Fitting a minibinder to an exported bacterial protein

The surface this binder covers is built from short stretches of helix and their connecting loops, with aliphatic side chains and glycines lying among charged residues. It belongs to an exported protein from Alphaproteobacteria, and the binder is an 81-residue helical miniprotein. All structures and binding effects here come from prediction, with nothing measured at the bench.

Target sequence: MQVRKAAPALPEKEVVLAITGKAHDISQDVEVIQSALAGEHAGIAAYRIAGGSGLLVPDTLKVALLFKSHHEGHRDALAKLIGNIGATPVAPKSDDDYVSQLKLGALKSQADVLSLATTLERGAASGYISQISSIRDSGLSQLFAQISADEMMHWTTLNGVIGGSLPAEPFQFG

Starting binder, the first running best: SKDDKKADELFEKAIAQSNELNDLFNKTGDKDLLFYYEYGVINADGPYILYKITKDKKYIKKLEKLSEELQKIIEETKAKQ

In silico complex, binder last:
Amino acid sequence: MQVRKAAPALPEKEVVLAITGKAHDISQDVEVIQSALAGEHAGIAAYRIAGGSGLLVPDTLKVALLFKSHHEGHRDALAKLIGNIGATPVAPKSDDDYVSQLKLGALKSQADVLSLATTLERGAASGYISQISSIRDSGLSQLFAQISADEMMHWTTLNGVIGGSLPAEPFQFG
Amino acid sequence: SKDDKKADELFEKAIAQSNELNDLFNKTGDKDLLFYYEYGVINADGPYILYKITKDKKYIKKLEKLSEELQKIIEETKAKQ
């Protein structure tokens, strides 16, 4: 059973029309979409490799699988947008690259996996927020806001599990 | 190496067991079996990838334990039929 039900999806025709309406906007927005897609690939790899490391208890693994499925929906939506405008979606790096870059071989505990995921989710949420002001297509801006909301839910859940503090001040993401 | 072949065999076995759980899900509609399919795939992928990169034998042990868990679930499911 496919579990992409939670993925936000703009209809194919509406996304294409929103993007193709302004050629300059599309060019700049493509680079932002590709950067977001690269981030989604890294997040998916982290959940797949680190989440599957045998370090997570079953109830925590269920949460990790849910969050991974959301990132897969984000990935699919972003890749589709890139393809619809005639560009080639960036491919994920090799597993070897992710293991090395994210230091996945050094994880020793559930807390290590959750701390990594928490860091990546915070970075993802902030990254999506920071890009919205430079996006020219309003439909894409709304999509980034929806994805950032997903990432914030992921971060808040994971941060709570590991006993992390919430920000004392507003505007700490972005 | 001998450890590499063992890891490959255990990985292929765990994937085959996971696919059997997916087949049982498709036949019964039992959503717990869908979770066990996903559980089996992710817990095979992670240790296998980490073994191939690090060569740490603990990941072979994780694959062995996974296969035992999956087989138990398969047998329990078939006994209910």
């Amino acid at each position: 059973m496919q579990v992409r039900k939670a993925a936000p999806a703009l209809p194919e025709k509406e996304v294409v029309l929103a993007i193709t309406g302004k050629a300059h906007d599309i060019s700049q927005d493509v680079e932002v979409i590709q950067s977001a897609l690269a981030g989604e690939h890294a997040g998916i790899a982290a959940y797949r490799i680190a989440g599957g490391s045998g370090l997570l208890v079953p109830d925590t693994l269920k949460v990790a699988l849910l969050f991974k499925s959301h990132h897969e929906g984000h990935r699919d939506a972003l890749a589709k947008l890139i393809g619809n405008i005639g560009a080639t979606p960036v491919a994920p790096k090799s597993d070897d690259d992710y293991v090395s870059q994210l230091k996945l071989g050094a994880l020793k505990s559930q807390a290590d996996v959750l701390s990594l995921a928490t860091t990546l989710e915070r970075g993802a949420a902030s990254g999506y927020i920071s890009q919205i002001s430079s996006i020219r297509d309003s439909g894409l801006s709304q999509l980034f806001a929806q994805i950032s909301a997903d990432e914030m839910m992921h971060w808040t859940t994971l941060n709570g599990v590991i006993g992390g503090s919430l920000p004392a001040e507003p505007f700490q993401f972005g | 190496s001998k450890d590499d072949k063992k890891a490959d065999e255990l990985f292929e076995k765990a994937i085959a067991q996971s696919n059997e759980l997916n087949d049982l899900f498709n036949k019964t509609g039992d959503k717990d079996l869908l979770f066990y399919y996903e559980y089996g795939v992710i817990n095979a992928d992670g240790p296998y990838i980490l073994y191939k990169i690090t060569k740490d034998k603990k990941y072979i042990k994780k694959l062995e334990k996974l296969s035992e868990e999956l087989q138990k679930i398969i047998e329990e499911t078939k006994a209910k039929q």

Swaps always refer to the binder, and each mutant is built on and compared with the running best.

Problem: Binder E38, on the second helix, only grazes target L65. What does E38T do?

Solution: The swap is predicted to weaken binding, and no reliable pose emerges. So slight a contact explains little, but threonine's short, branched side chain may suit the helix poorly.

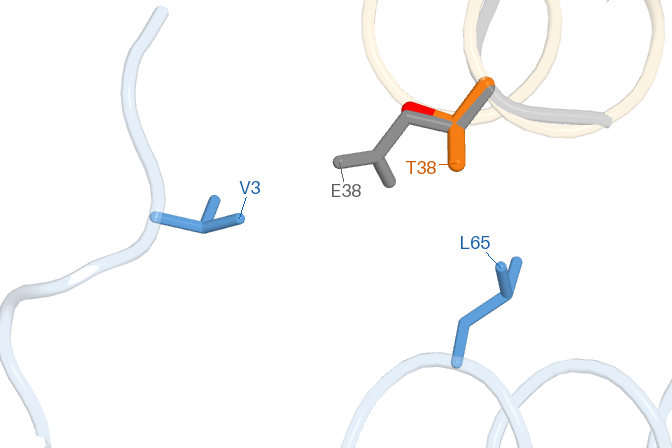
E38T near target V3 and L65, with the old side chain gray, the new one orange and target residues blue. Here and below, any dashes link polar atoms that lie close in one sampled model; the text follows the consensus of the predictions, so the two can differ.

Problem: On that helix, F35 rests on target K62 and L65, E38 grazes L65, D45 grazes R48, and I53 lies against D96 and V99. How does F35Y+E38D+D45G+I53K fare?

Solution: It underperforms in silico and cannot be placed with confidence. Glycine may loosen the helix and lysine may sit poorly on valine, but no single swap can be blamed.

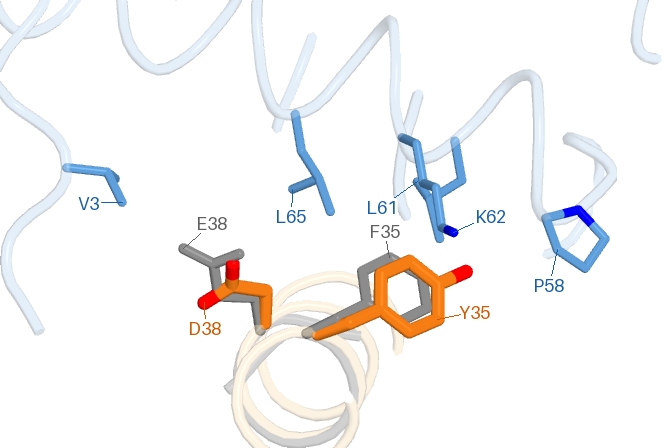
F35Y and E38D near target P58, L61, K62 and L65.

Problem: What if E38R reverses the charge at the binder position skimming target L65?

Solution: The change is predicted to be neutral, so the starting design stays. Arginine grazes L65 just as glutamate does. A long, helix-friendly side chain may matter more here than charge.

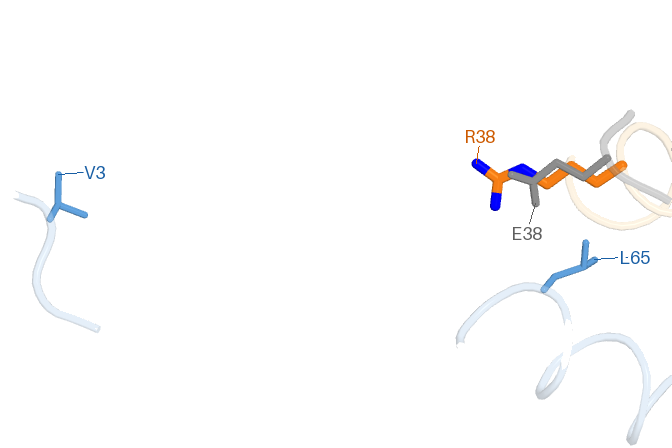
E38R beside target V3 and L65.

Problem: Binder L50, further along the second helix, nestles against target I49, V99 and L104. What follows from L50Q?

Solution: The calculation disfavors it and finds no dependable pose. Glutamine probably brings a polar amide into a hydrophobic cluster with little to replace its bonds to water.

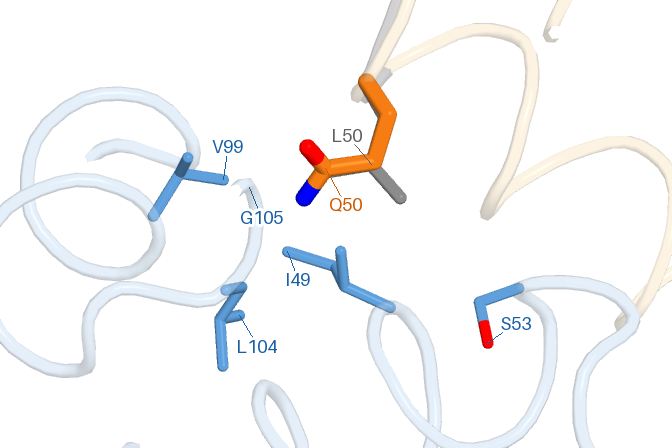
L50Q among target I49, V99 and L104.

Problem: Binder Y39, also on the second helix, leans on target L61. What is the effect of Y39R?

Solution: It is predicted to strengthen binding greatly and becomes the running best. Arginine keeps the L61 contact. Elsewhere, binder F35 trades target L65 for P58, P47 meets target S53, and I53 reaches target D95. A flexible chain may let the helix settle better than a rigid ring does.

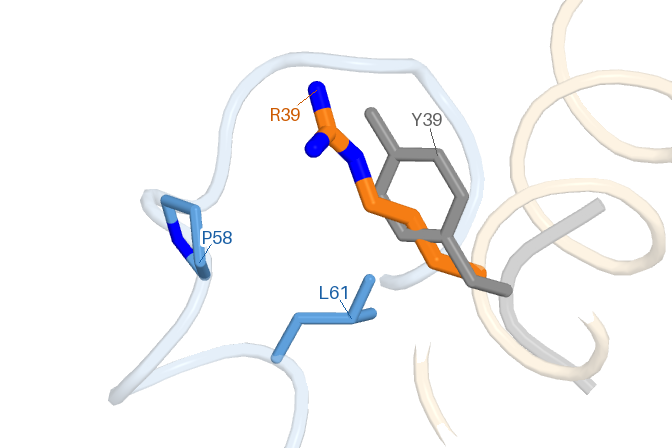
Y39R next to target P58 and L61.

Problem: How does L50A change things, shortening the binder leucine that touches target I49, V99 and L104?

Solution: It is predicted to be very damaging, with no trustworthy pose. Alanine is nonpolar but probably too small to fill the space. Taken with the glutamine result, this suggests a need for both bulk and hydrophobicity.

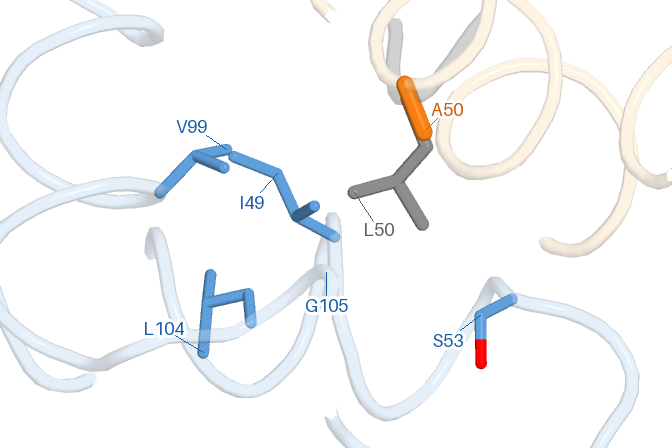
L50A facing target I49, V99 and L104.

Problem: Binder N43, in the second helix, brushes target G51, G52, G54 and L61. What happens with N43Y?

Solution: The mutant underperforms badly in silico, and its placement is uncertain. Glycines let a partner come close to the target backbone, likely leaving too little room for a ring.

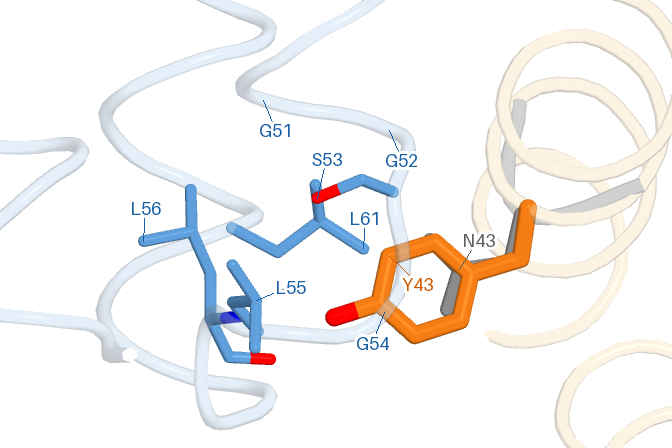
N43Y by target G51, G52, G54 and L61.

Problem: Binder F35 now sits against target P58 and K62. How does F35R compare?

Solution: Predicted binding weakens sharply, and no convincing pose remains. The phenyl ring probably covers proline and the lysine's carbon chain well, whereas arginine puts one positive charge near another.

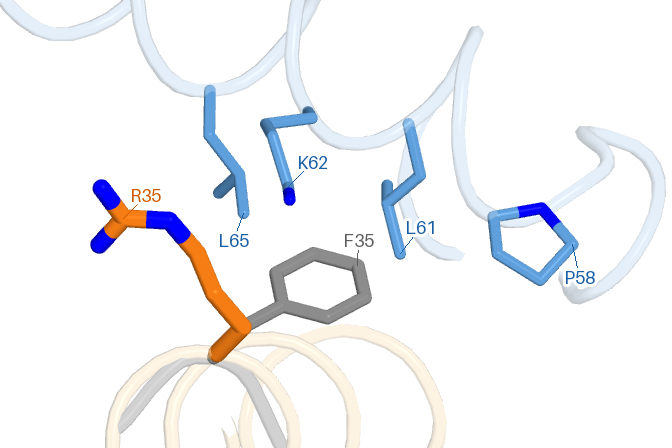
F35R near target P58, L61 and K62.

Problem: Binder I53 contacts target D95, D96 and V99. What does the calculation make of I53Q?

Solution: It strongly disfavors the swap and settles on no reliable pose. Despite the neighboring aspartates, the useful interaction is probably nonpolar packing against V99.

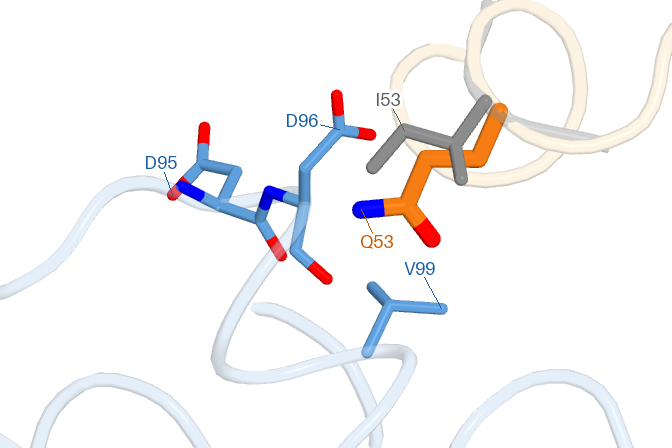
I53Q opposite target D95, D96 and V99.

Problem: Binder I49, on the same helix, touches the target's own I49 and its D95. What comes of I49T?

Solution: The swap is predicted to be beneficial and joins Y39R in the running best. Threonine keeps the same partners, so the contacts do not explain the gain. A smaller, partly polar branch may suit the boundary between an isoleucine and an aspartate.

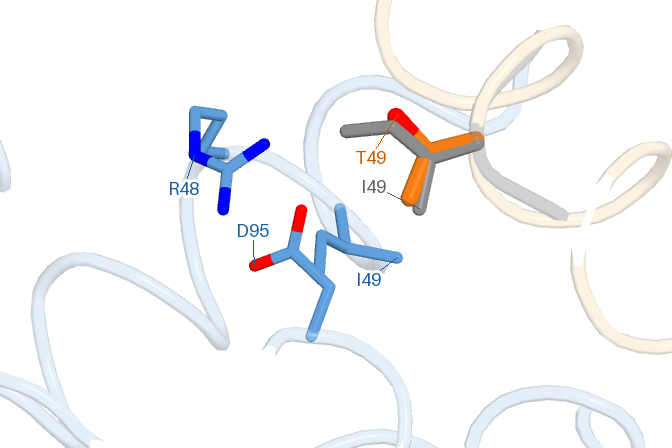
I49T beside target I49 and D95.

Problem: Binder F35 meets target P58 and K62, N43 skims the glycines and L61, P47 touches S53, and I53 lies on D95, D96 and V99. How does F35Y+N43S+P47H+I53F perform?

Solution: The combination is predicted to be highly deleterious. H47 keeps target S53 and hydrogen bonds to the G52 backbone, while F53 trades D95 for S100. Binder Y35 loses target P58, S43 grazes only G52, and Y59 gives up its hydrogen bond to the target G105 backbone. New hydrogen bonds do not guarantee a net gain, though the cause here is unresolved.

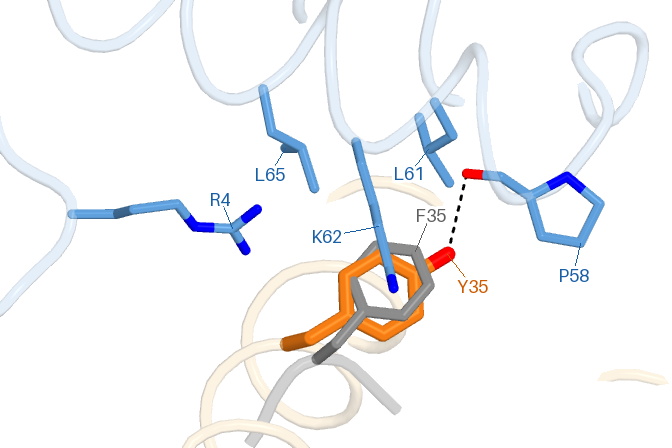
F35Y, from this mutant, near target P58, L61 and K62.

Problem: Binder N26, on the first helix, has no lasting target contact. I42 rests on target G52, L61 and L65, P47 on S53, and L50 on I49, V99 and L104. What about N26D+I42P+P47G+L50Q?

Solution: It is heavily disfavored by the calculation, with no secure pose. L50Q is already disfavored alone, and proline at 42 could distort the helix, but their shares cannot be separated.

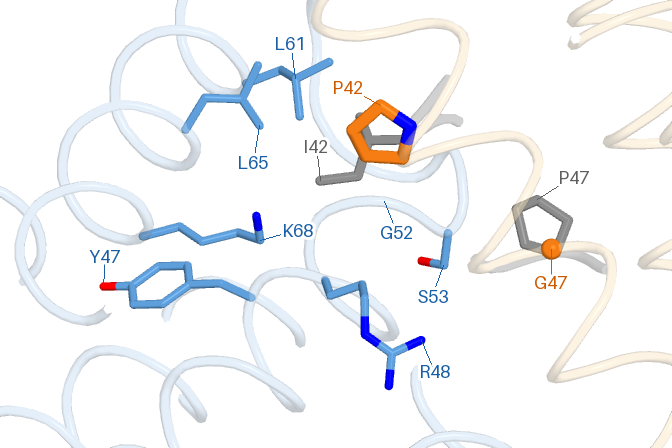
I42P and P47G near target G52, S53, L61 and L65.

Problem: Binder D23, on the first helix, makes no regular target contact. F35 touches target P58 and K62, R39 touches L61, and I42 touches G52, L61 and L65. Where does D23S+F35Y+R39Y+I42M land?

Solution: It greatly underperforms in silico and yields no credible pose. Undoing the favored Y39R plausibly contributes, although the other swaps may matter too.

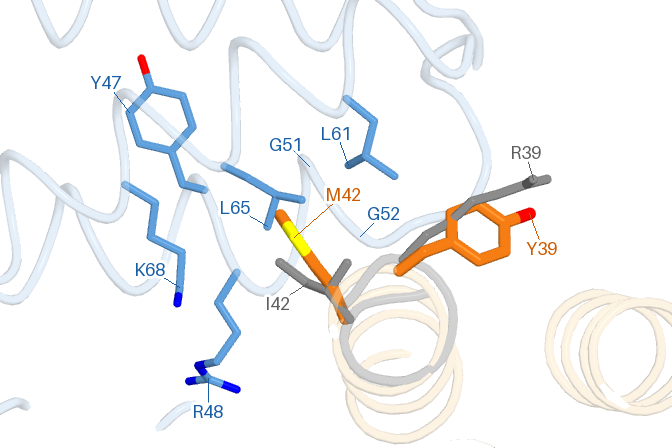
I42M and R39Y near target G52, L61 and L65.

Problem: Binder L34 has no consistent target partner, R39 leans on target L61, and P47 on S53. Y59, on the third helix, hydrogen bonds to the target G105 backbone. What results from L34K+R39K+P47N+Y59F?

Solution: The set is predicted to be advantageous, and all of it enters the running best. Binder K34 stays clear of the target, K39 keeps L61, N47 keeps S53, and F59 merely grazes G105. Binder F35 gains target L61 as I42 loses it, and binder K62 hydrogen bonds to the target S53 backbone. Removing proline may relax the helix, but no swap can be credited individually.

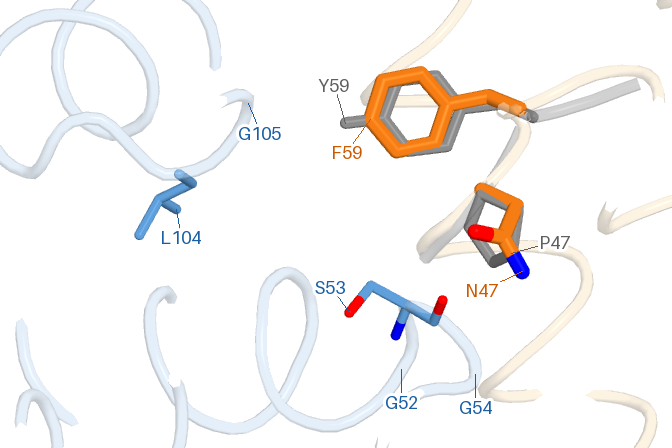
P47N and Y59F near target S53, L104 and G105.

Problem: Binder G46, midway along the second helix, lightly touches target R48, I49 and G52. What does G46Y do?

Solution: It is predicted to weaken binding severely. Tyrosine presses on target I49, G52 and S53, and the pose shifts. Binder F35 and E38 gain packing on target L65, and I42 on G51, but N47 loses S53, and both T49 and L50 lose target I49. The ring seems to act as a wedge where glycine allows a close fit.

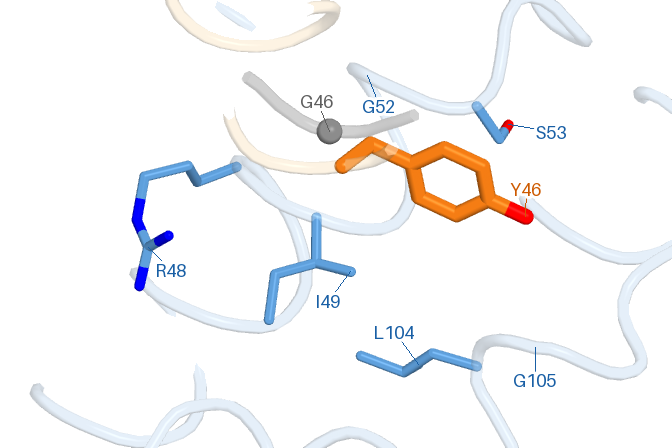
G46Y against target I49, G52 and S53.

The best design overall carries L34K+Y39K+P47N+I49T+Y59F relative to the start and far outperforms it in silico. Its confidently modelled interface includes a salt bridge from binder D45 to target R48, and hydrogen bonds from binder K58 and K62 to the backbones of target G105 and S53, respectively.

Final binder: SKDDKKADELFEKAIAQSNELNDLFNKTGDKDLKFYYEKGVINADGNYTLYKITKDKKFIKKLEKLSEELQKIIEETKAKQ

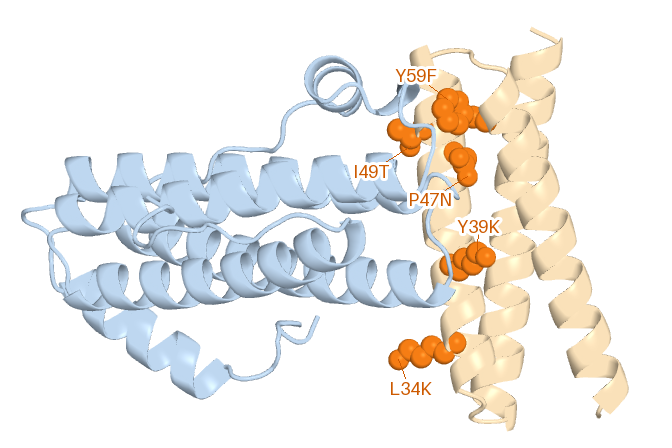
The final complex, with the target pale blue, the binder pale orange and side chains that differ from the start as orange spheres.

The predictions favor a binder whose second helix carries the interface through nonpolar side chains: phenylalanine at 35 over target P58, L61 and K62, leucine at 50 against target I49, V99 and L104, and isoleucine at 53 on target V99. Binder I42 adds packing on target R48, G52 and L65, though it is never varied alone. Around these, the calculation prefers a long, flexible, basic residue at binder position 39 and threonine over isoleucine at 49. It accepts either glutamate or arginine at 38, and asparagine at 47 has support only as part of a group.

The predictions argue against a polar or undersized residue at binder position 50, glutamine at 53, arginine at 35 and threonine at 38. They also warn against bulky rings at 43 and 46, where the target's glycine-rich stretch appears to need a close approach.